Side-chain changes in a minibinder against a bacterial acetyltransferase

A tyrosine in a loop of the target, a putative bacterial acetyltransferase, offers a binder both a ring to rest against and a hydroxyl for hydrogen bonding. The site extends from this loop region to strands carrying nonpolar side chains and a lysine. All structures and binding changes described here come from computation, and none has been measured.

The target sequence is: MKKLVIIGAGGFGREVKMLVDQINAVRPTYTFVGFYDDGKEVGTLVNGFPVLGNVADLNAVNEPLVVVLALGNPVYKKNVVTMLTNPLLSFDTLIHPSVIIGNDAVSIGKGTVICAGNIITCNISIHDFVTLNLACTIGHDTILDNFVSLMPGVNVSGEVRLGEGVYVGTGAKIINQLEIGNNTTVGAGAVVSKALPANCTAVGIPAKPIKFHS

The starting design, a helical minibinder of 69 residues, is: MTLRERVRAGIKKFAKAEGYEFKDPFLFNAVLEYLVEQSMVEGYNKKQVRAFVKQEIKEWVAYQREINQ

Predicted structure:
């Protein structure tokens, strides 16, 4: 069985621990060792398992270790992946056993987390370090670029492209045949009915930019 | 106070400090829900929430003034 640690010891970290447990219940795969978190003291117990260090401490690990990012913020995910240079670390994709994935032309990259209740249909490309939180639906011919994060209850229609580092807040709906540019944040509960430019925050129904990132 | 109540009060306080008043309650609520979720995702404590809301409202007001001349 592979040794596994989770980066992020907050609420989502505990949910990713649940995901690991439920994978193991179907087929024993991972030995969960603990958490790495920059904001918690080493030795702190999180549901009975220790915080083992800061994220950078993973560069000093001397044995093979699977690392899972339990982080919702795409910028944090990208920074962590860039900082971790230790070749002994690997980034398995975790998929909850309840996830429905179609058999036709679906690809899923490394380091991706797909939580319970997801439905992923056909002709879909999910890249690296993508987070699909609970109960999302991903429609046909959709592309989710690196570091995309979907919060719980997001529905993505068909023929959608979410650019690198896009964040989609809880319960938002993305209508078909549009693109959302890199690093754009979609607010919780928004309905995106037109393409959104890169590097903005868009909210509401219909979703409209309320600021551009510098 | 709940996180939502704290963020709501902050939006009003910091918008007033910038001389701005929300006229559309649907826009206000959309901004509120965005700031609440980001605060939760980031795990911000009370001081961090206050600083985050202050900065976000300052930037938002500046953007509104640009597009409205």
């Amino acid at each position: 069985m592979k040794k596994l640690v989770i980066i992020g010891a907050g609420g989502f970290g505990r949910e990713v621990k649940m995901l690991v447990d439920q994978i193991n219940a179907v087929r024993p795969t991972y030995t969960f060792v603990g958490f790495y978190d920059d904001g918690k003291e080493v030795g702190t117990l999180v549901n009975g398992f220790p915080v083992l260090g800061n994220v950078a401490d993973l560069n000093a690990v001397n044995e093979p270790l699977v690392v899972v990012l339990a982080l919702g913020n795409p910028v944090y995910k990208k920074n962590v992946v860039t900082m971790l240079t230790n070749p002994l670390l690997s980034f398995d994709t975790l998929i909850h056993p309840s996830v429905i994935i179609g058999n036709d032309a679906v690809s899923i990259g490394k380091g991706t987390v797909i939580c319970a209740g997801n439905i992923i249909t056909c002709n879909i490309s999910i890249h690296d370090f993508v987070t699909l939180n609970l109960a999302c639906t991903i429609g046909h011919d959709t592309i989710l670029d690196n570091f995309v994060s979907l919060m719980p209850g997001v529905n993505v229609s068909g023929e959608v492209r979410l650019g690198e580092g896009v964040y989609v807040g809880t319960g938002a709906k993305i209508i078909n045949q549009l693109e959302i540019g890199n690093n754009t944040t979609v607010g919780a509960g928004a309905v995106v009915s037109k393409a959104l430019p890169a590097n903005c925050t868009a909210v509401g129904i219909p979703a409209k930019p309320i600021k551009f990132h510098s | 106070m709940t996180l939502r109540e704290r963020v709501r009060a902050g939006i009003k306080k910091f918008a007033k400090a910038e001389g701005y008043e929300f006229k559309d309650p649907f826009l206000f609520n959309a901004v509120l829900e965005y700031l609440v979720e980001q605060s939760m995702v980031e795990g911000y404590n009370k001081k961090q929430v206050r600083a985050f809301v202050k900065q976000e409202i300052k930037e938002w007001v500046a953007y509104q003034r640009e597009i409205n001349q």

In what direction, if any, would the binder changes Glu42Gln, Tyr63Ala and Gln64Glu move binding? Prediction: sharply downward. In the starting design, Glu42 on helix 2 hydrogen-bonds to the target's Asn73 and Tyr76. On helix 3, Tyr63 lies against the target's Ile210, Lys211 and Phe212, while Gln64 has no lasting contact. The mutant has no reliably modelled pose, and no single change can be blamed.

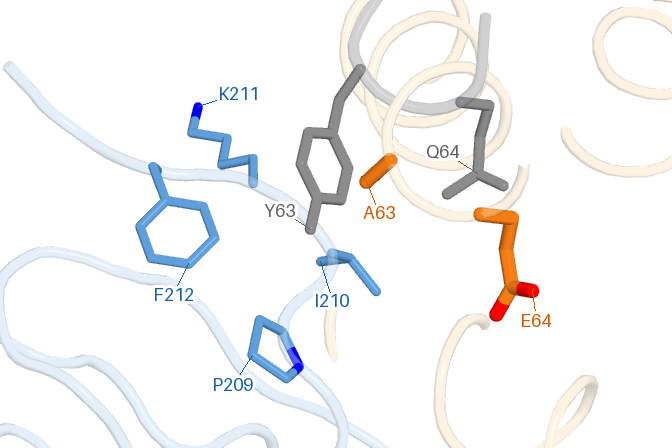
Tyr63Ala and Gln64Glu near target residues Pro209 to Phe212, with old side chains gray, new ones orange and the target's blue. Dashes in these pictures mark polar contacts in a single prediction; a bond that most other predictions lack is treated as absent in the text.

Before Tyr63Trp goes on the order sheet, does it hurt binding? Prediction: yes, badly. Tryptophan is still aromatic, yet the binder can no longer be placed with confidence. Its larger ring system may fit poorly where tyrosine meets the target strand.

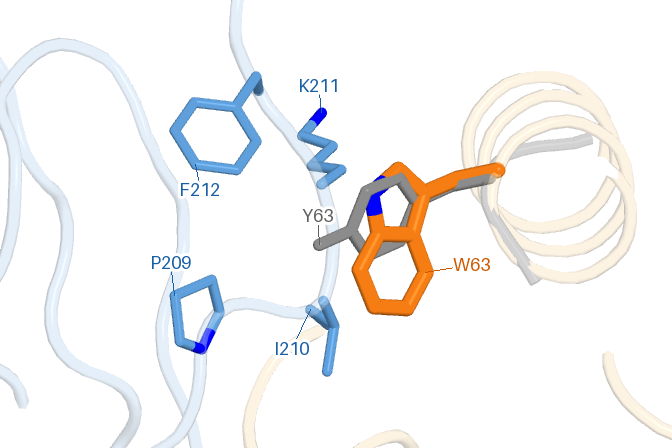
Tyr63Trp, laid onto the earlier pose, beside target residues Pro209 to Phe212.

Can we order Leu27Pro, Glu37His and Gln38Lys together without losing binding? Prediction: no, binding likely drops steeply. On binder helix 2, Leu27 and Gln38 only graze the target, whereas Glu37 hydrogen-bonds to its Tyr167 and Thr170, including the Thr170 backbone. The mutant's placement is uncertain. Histidine could disrupt those bonds and proline could distort the helix, but the effects cannot be separated.

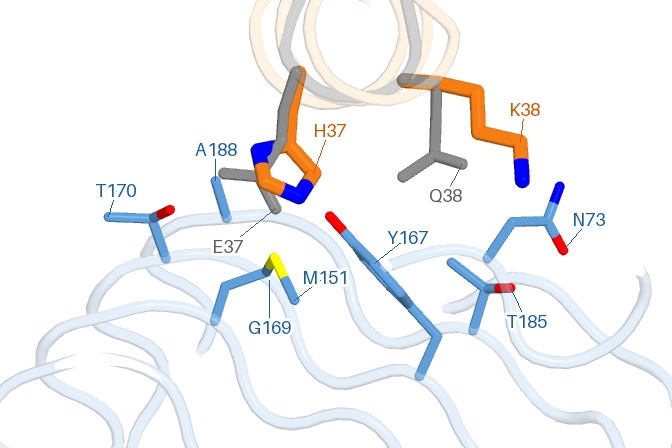
Glu37His and Gln38Lys, laid onto the earlier pose, near the target's Asn73, Tyr167, Thr170 and Thr185.

Which way would Glu37Thr alone move binding? Prediction: far downward. No convincing complex emerges. Threonine can form hydrogen bonds, but it is uncharged and probably too short to reach the loop that glutamate contacts.

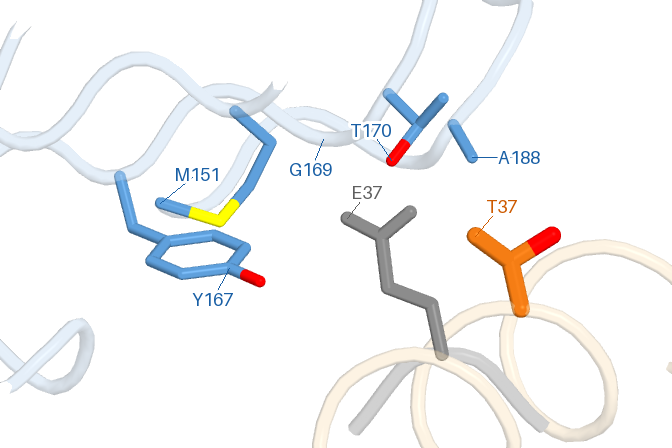
Glu37Thr with the target's Tyr167, Gly169 and Thr170.

Before we order Glu42Met, Glu56Arg and Tyr63Leu, do they hurt binding? Prediction: yes, severely. The binder's Glu56, on helix 3, forms a salt bridge with the target's Lys211, which arginine could repel. The other changes remove a polar group and an aromatic ring from the interface. Any of them could explain why the mutant lacks a dependable pose.

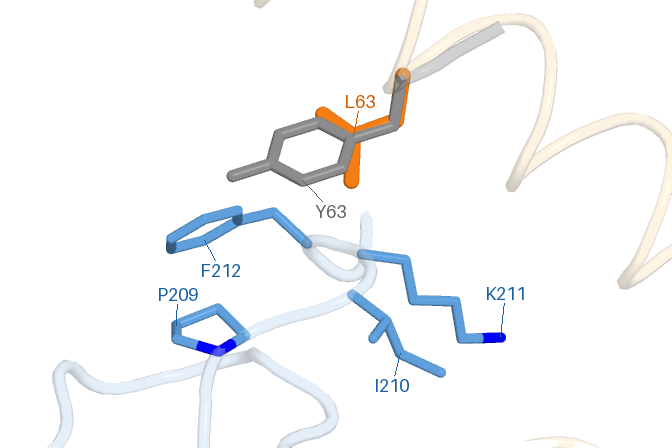
Tyr63Leu, laid onto the earlier pose, beside target residues Pro209 to Phe212.

Can we order Glu37Gln without worrying about binding? Prediction: no, a large loss is expected. Glutamine has nearly the same reach as glutamate, yet the pose becomes unreliable. This suggests that the target's hydroxyls and backbone favor a charged carboxylate, whose oxygens both accept hydrogen bonds, over a neutral amide.

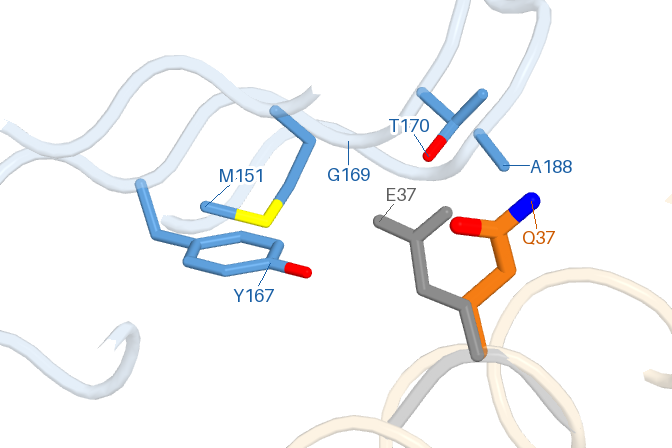
Glu37Gln, laid onto the earlier pose, with the target's Tyr167, Gly169 and Thr170.

Where would Glu37Leu take binding? Prediction: steeply downward. The binder again has no clear placement. Glutamate also nestles against the target's Gly169 and Thr170, but leucine, offering bulk without side-chain hydrogen bonds, seems unable to stand in for it.

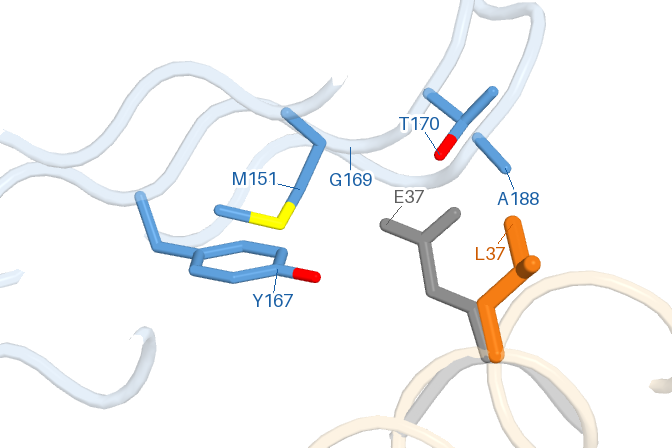
Glu37Leu, laid onto the earlier pose, with the target's Tyr167, Gly169 and Thr170.

Before Glu42Asn goes on the order sheet, does it hurt binding? Prediction: no, it helps. Asparagine keeps the hydrogen bond to the target's Asn73 and rests against Tyr76 without bonding to it. Elsewhere, the binder's Val41 gains contact with Asn73 and its Glu56 packs against Lys211, while its Glu37 leaves Ala188. A shorter, neutral side chain may let this end of helix 2 settle more comfortably. This mutant replaces the start as the best design so far.

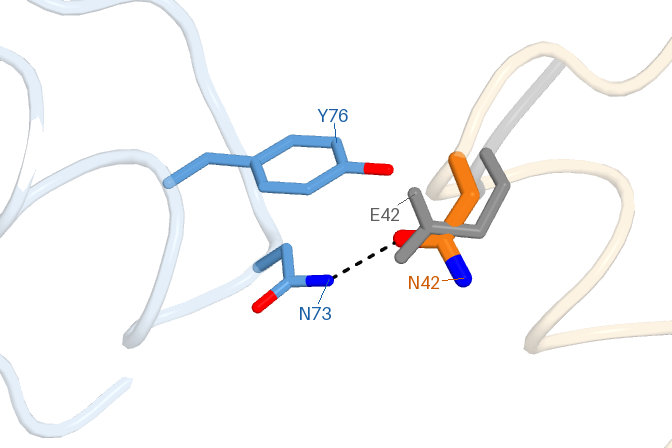
Glu42Asn with the target's Asn73 and Tyr76.

Can we add Tyr63His without losing binding? Prediction: no, binding likely drops. Histidine only brushes the target's Ile210 and Lys211 and loses Phe212, and the binder's Gln38 comes away from the target's Tyr167. The smaller, more polar ring probably covers the strand less well.

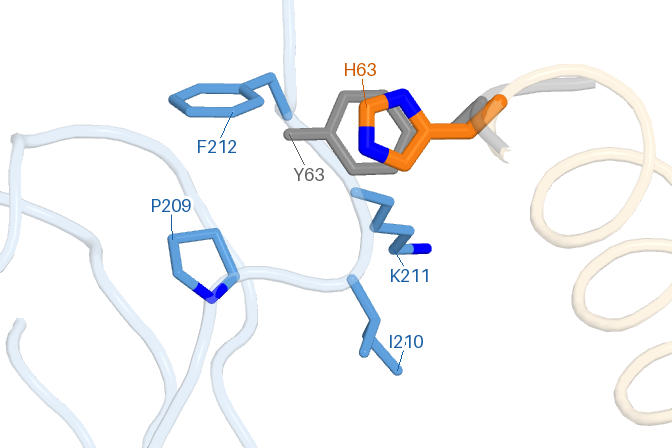
Tyr63His beside target residues Pro209 to Phe212.

In what direction would Gln38Tyr move binding? Prediction: downward. Tyrosine keeps glutamine's contact with the target's Tyr167 and adds a hydrogen bond to Asn73. However, the binder's Glu37 trades packing against Met151 and Tyr167 for Ala188, and its Val41 trades Asn73 for Met151. That rearrangement may cost more than the new bond provides.

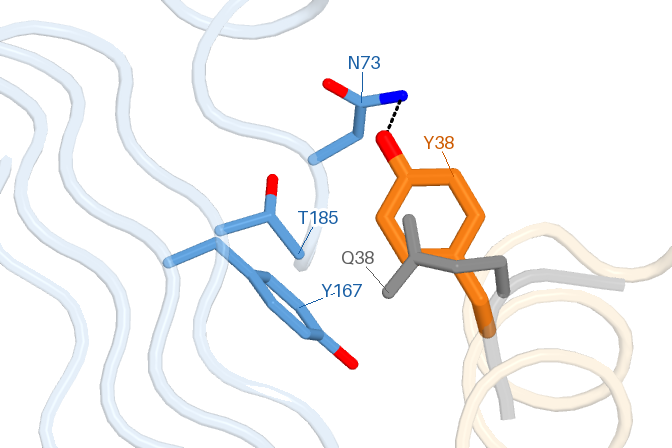
Gln38Tyr with the target's Asn73, Tyr167 and Thr185.

Before we order Val41Leu, does it hurt binding? Prediction: yes, binding suffers. From helix 2, leucine touches the target's Gly72, Asn73 and Tyr167 just as valine does. But the binder's Glu37 and Gln38 lose packing against Tyr167, and Glu37 also loses the target's Met151, so the longer side chain may prop the helix away.

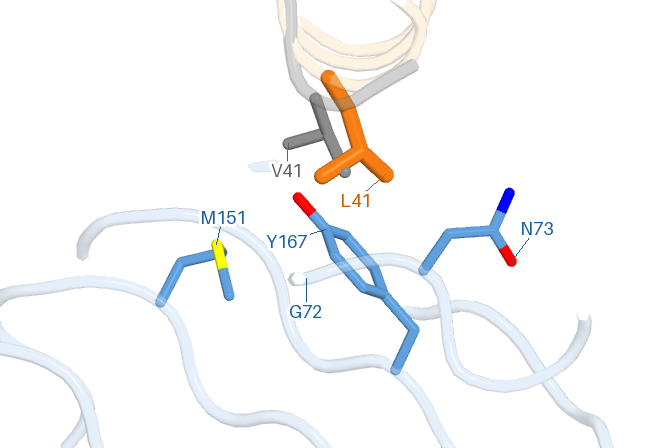
Val41Leu with the target's Gly72, Asn73, Met151 and Tyr167.

Can we order Leu27Val without worry? Prediction: no, binding likely falls a long way. Leu27 only skims the target's Val203, so its contacts do not explain the loss of a credible pose. Valine's weaker preference for helices is one possible cause.

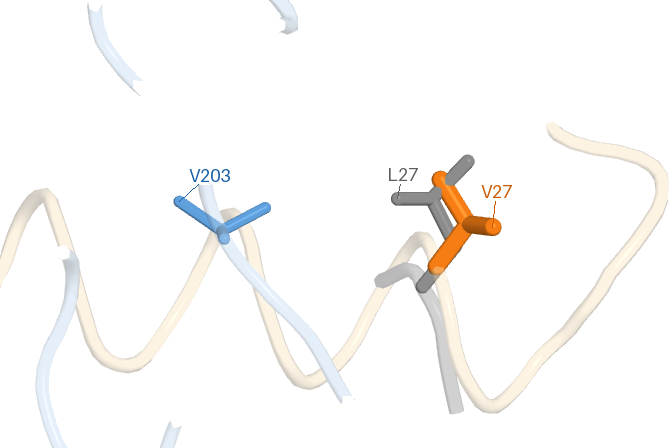
Leu27Val near the target's Val203.

Which way would Tyr63Ala by itself move binding? Prediction: sharply downward. A methyl group replaces the ring that spans the target's Ile210 to Phe212, and the pose becomes uncertain. With its present neighbors, the binder appears to rely on that ring.

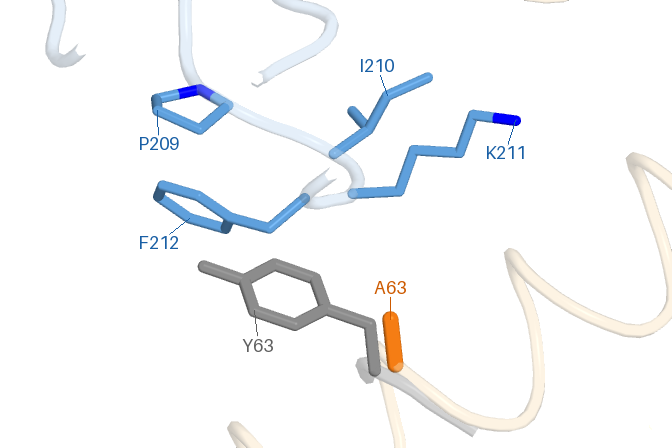
Tyr63Ala beside target residues Pro209 to Phe212.

Before Tyr63Ile goes on the order sheet, does it hurt binding? Prediction: yes, greatly. No trustworthy pose remains. Isoleucine is hydrophobic, but its branched shape probably cannot reproduce the fit of a flat ring along the strand.

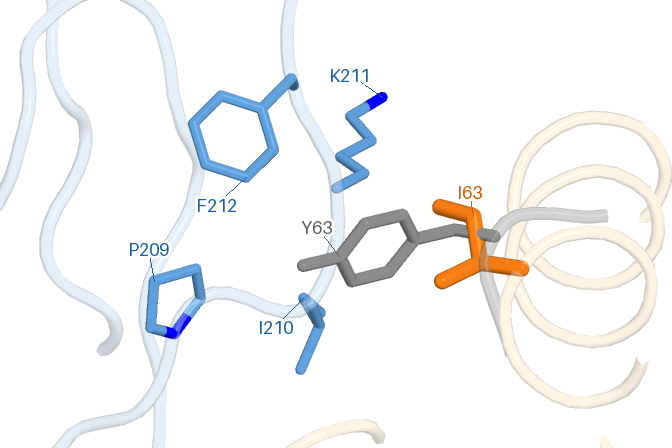
Tyr63Ile beside target residues Pro209 to Phe212.

Can we order Tyr44Leu, Trp60Met and Tyr63Ala together without losing binding? Prediction: yes, binding should improve. In a binder loop, Leu44 gives up tyrosine's faint contact with the target's Tyr76. On helix 3, Met60 keeps tryptophan's contact with the target's Ile210 and adds Lys211, while Ala63 touches only Lys211. The binder's Glu37 loses contact with Met151.

Since Tyr63Ala alone is predicted to be very harmful, one or both of its companions apparently compensate. Flexible methionine may let helix 3 sit better against the strand, but its effect is not separated from that of Leu44. All three changes join Asn42 in the best design so far.

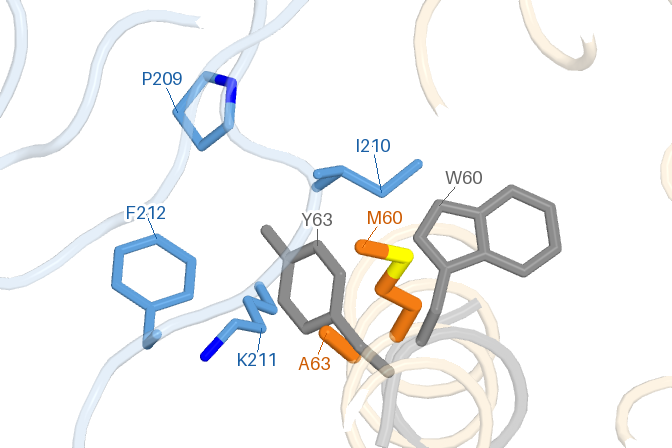
Tyr63Ala and Trp60Met beside target residues Pro209 to Phe212.

In what direction would Glu37Trp move binding? Prediction: far downward. The carboxylate that bonds to the target's Tyr167 and Thr170 is gone, and the binder has no settled position. A bulky ring likely suits this loop in neither shape nor chemistry.

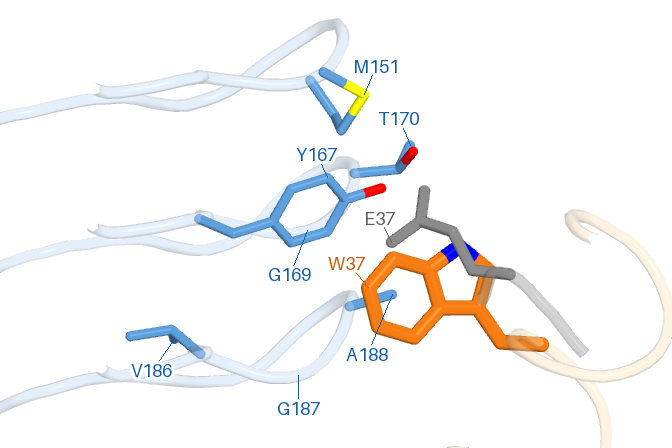
Glu37Trp with the target's Tyr167, Gly169, Thr170 and Val186 to Ala188.

Before we order Ala63Tyr, does it hurt binding? Prediction: no, it helps. Where alanine touches only the target's Lys211, tyrosine lies along Pro209, Ile210, Lys211 and Phe212. The broader coverage probably explains the gain, and it shows that a favorable group of changes can include an unfavorable one. Tyr63 is kept.

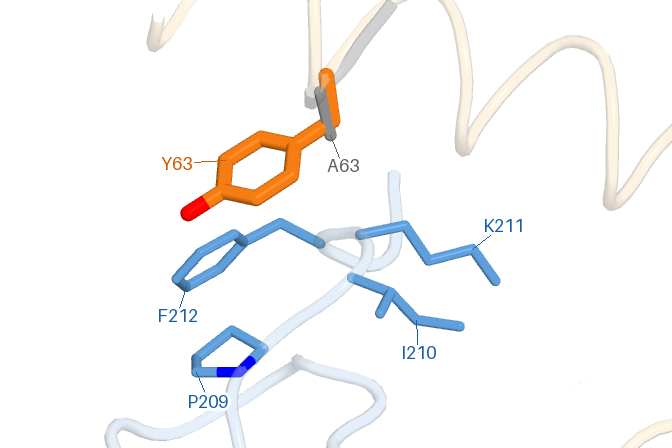
Ala63Tyr beside target residues Pro209 to Phe212.

This last mutant is the best design overall. It differs from the start by Glu42Asn, Tyr44Leu and Trp60Met, has a confidently modelled interface, and is predicted to bind far better.

Its sequence is: MTLRERVRAGIKKFAKAEGYEFKDPFLFNAVLEYLVEQSMVNGLNKKQVRAFVKQEIKEMVAYQREINQ

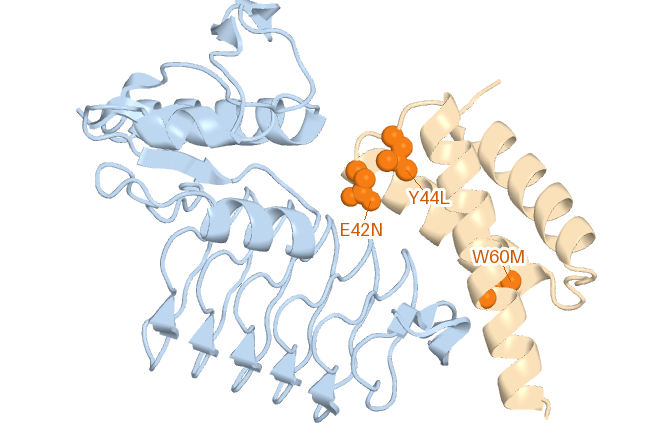
The whole final complex, with the target pale blue, the binder pale orange and side chains that differ from the start as orange spheres.

On binder helix 2, the predictions favor glutamate at 37, hydrogen-bonded to the target's Tyr167 and Thr170; every replacement tried fares far worse, even glutamine. Nearby they favor modest side chains: glutamine over tyrosine at 38, valine over leucine at 41, and asparagine over glutamate at 42, facing the target's Asn73 and Tyr76. Leucine at 27 is worth keeping despite its slight contact. The binder's Ala30 and Tyr34 cover the target's Val203, though neither is varied here.

On helix 3, the predictions favor tyrosine at 63 along the target's Pro209 to Phe212, and methionine at 60 against Ile210, the latter tested only together with leucine at loop position 44. The binder's Glu56 and Glu59 supply negative charge opposite the target's Lys211, although no mutant isolates their value. The predictions argue against removing the carboxylate at 37, adding bulk at 38 or 41, and assuming that another aromatic or hydrophobic side chain can do the work of tyrosine at 63.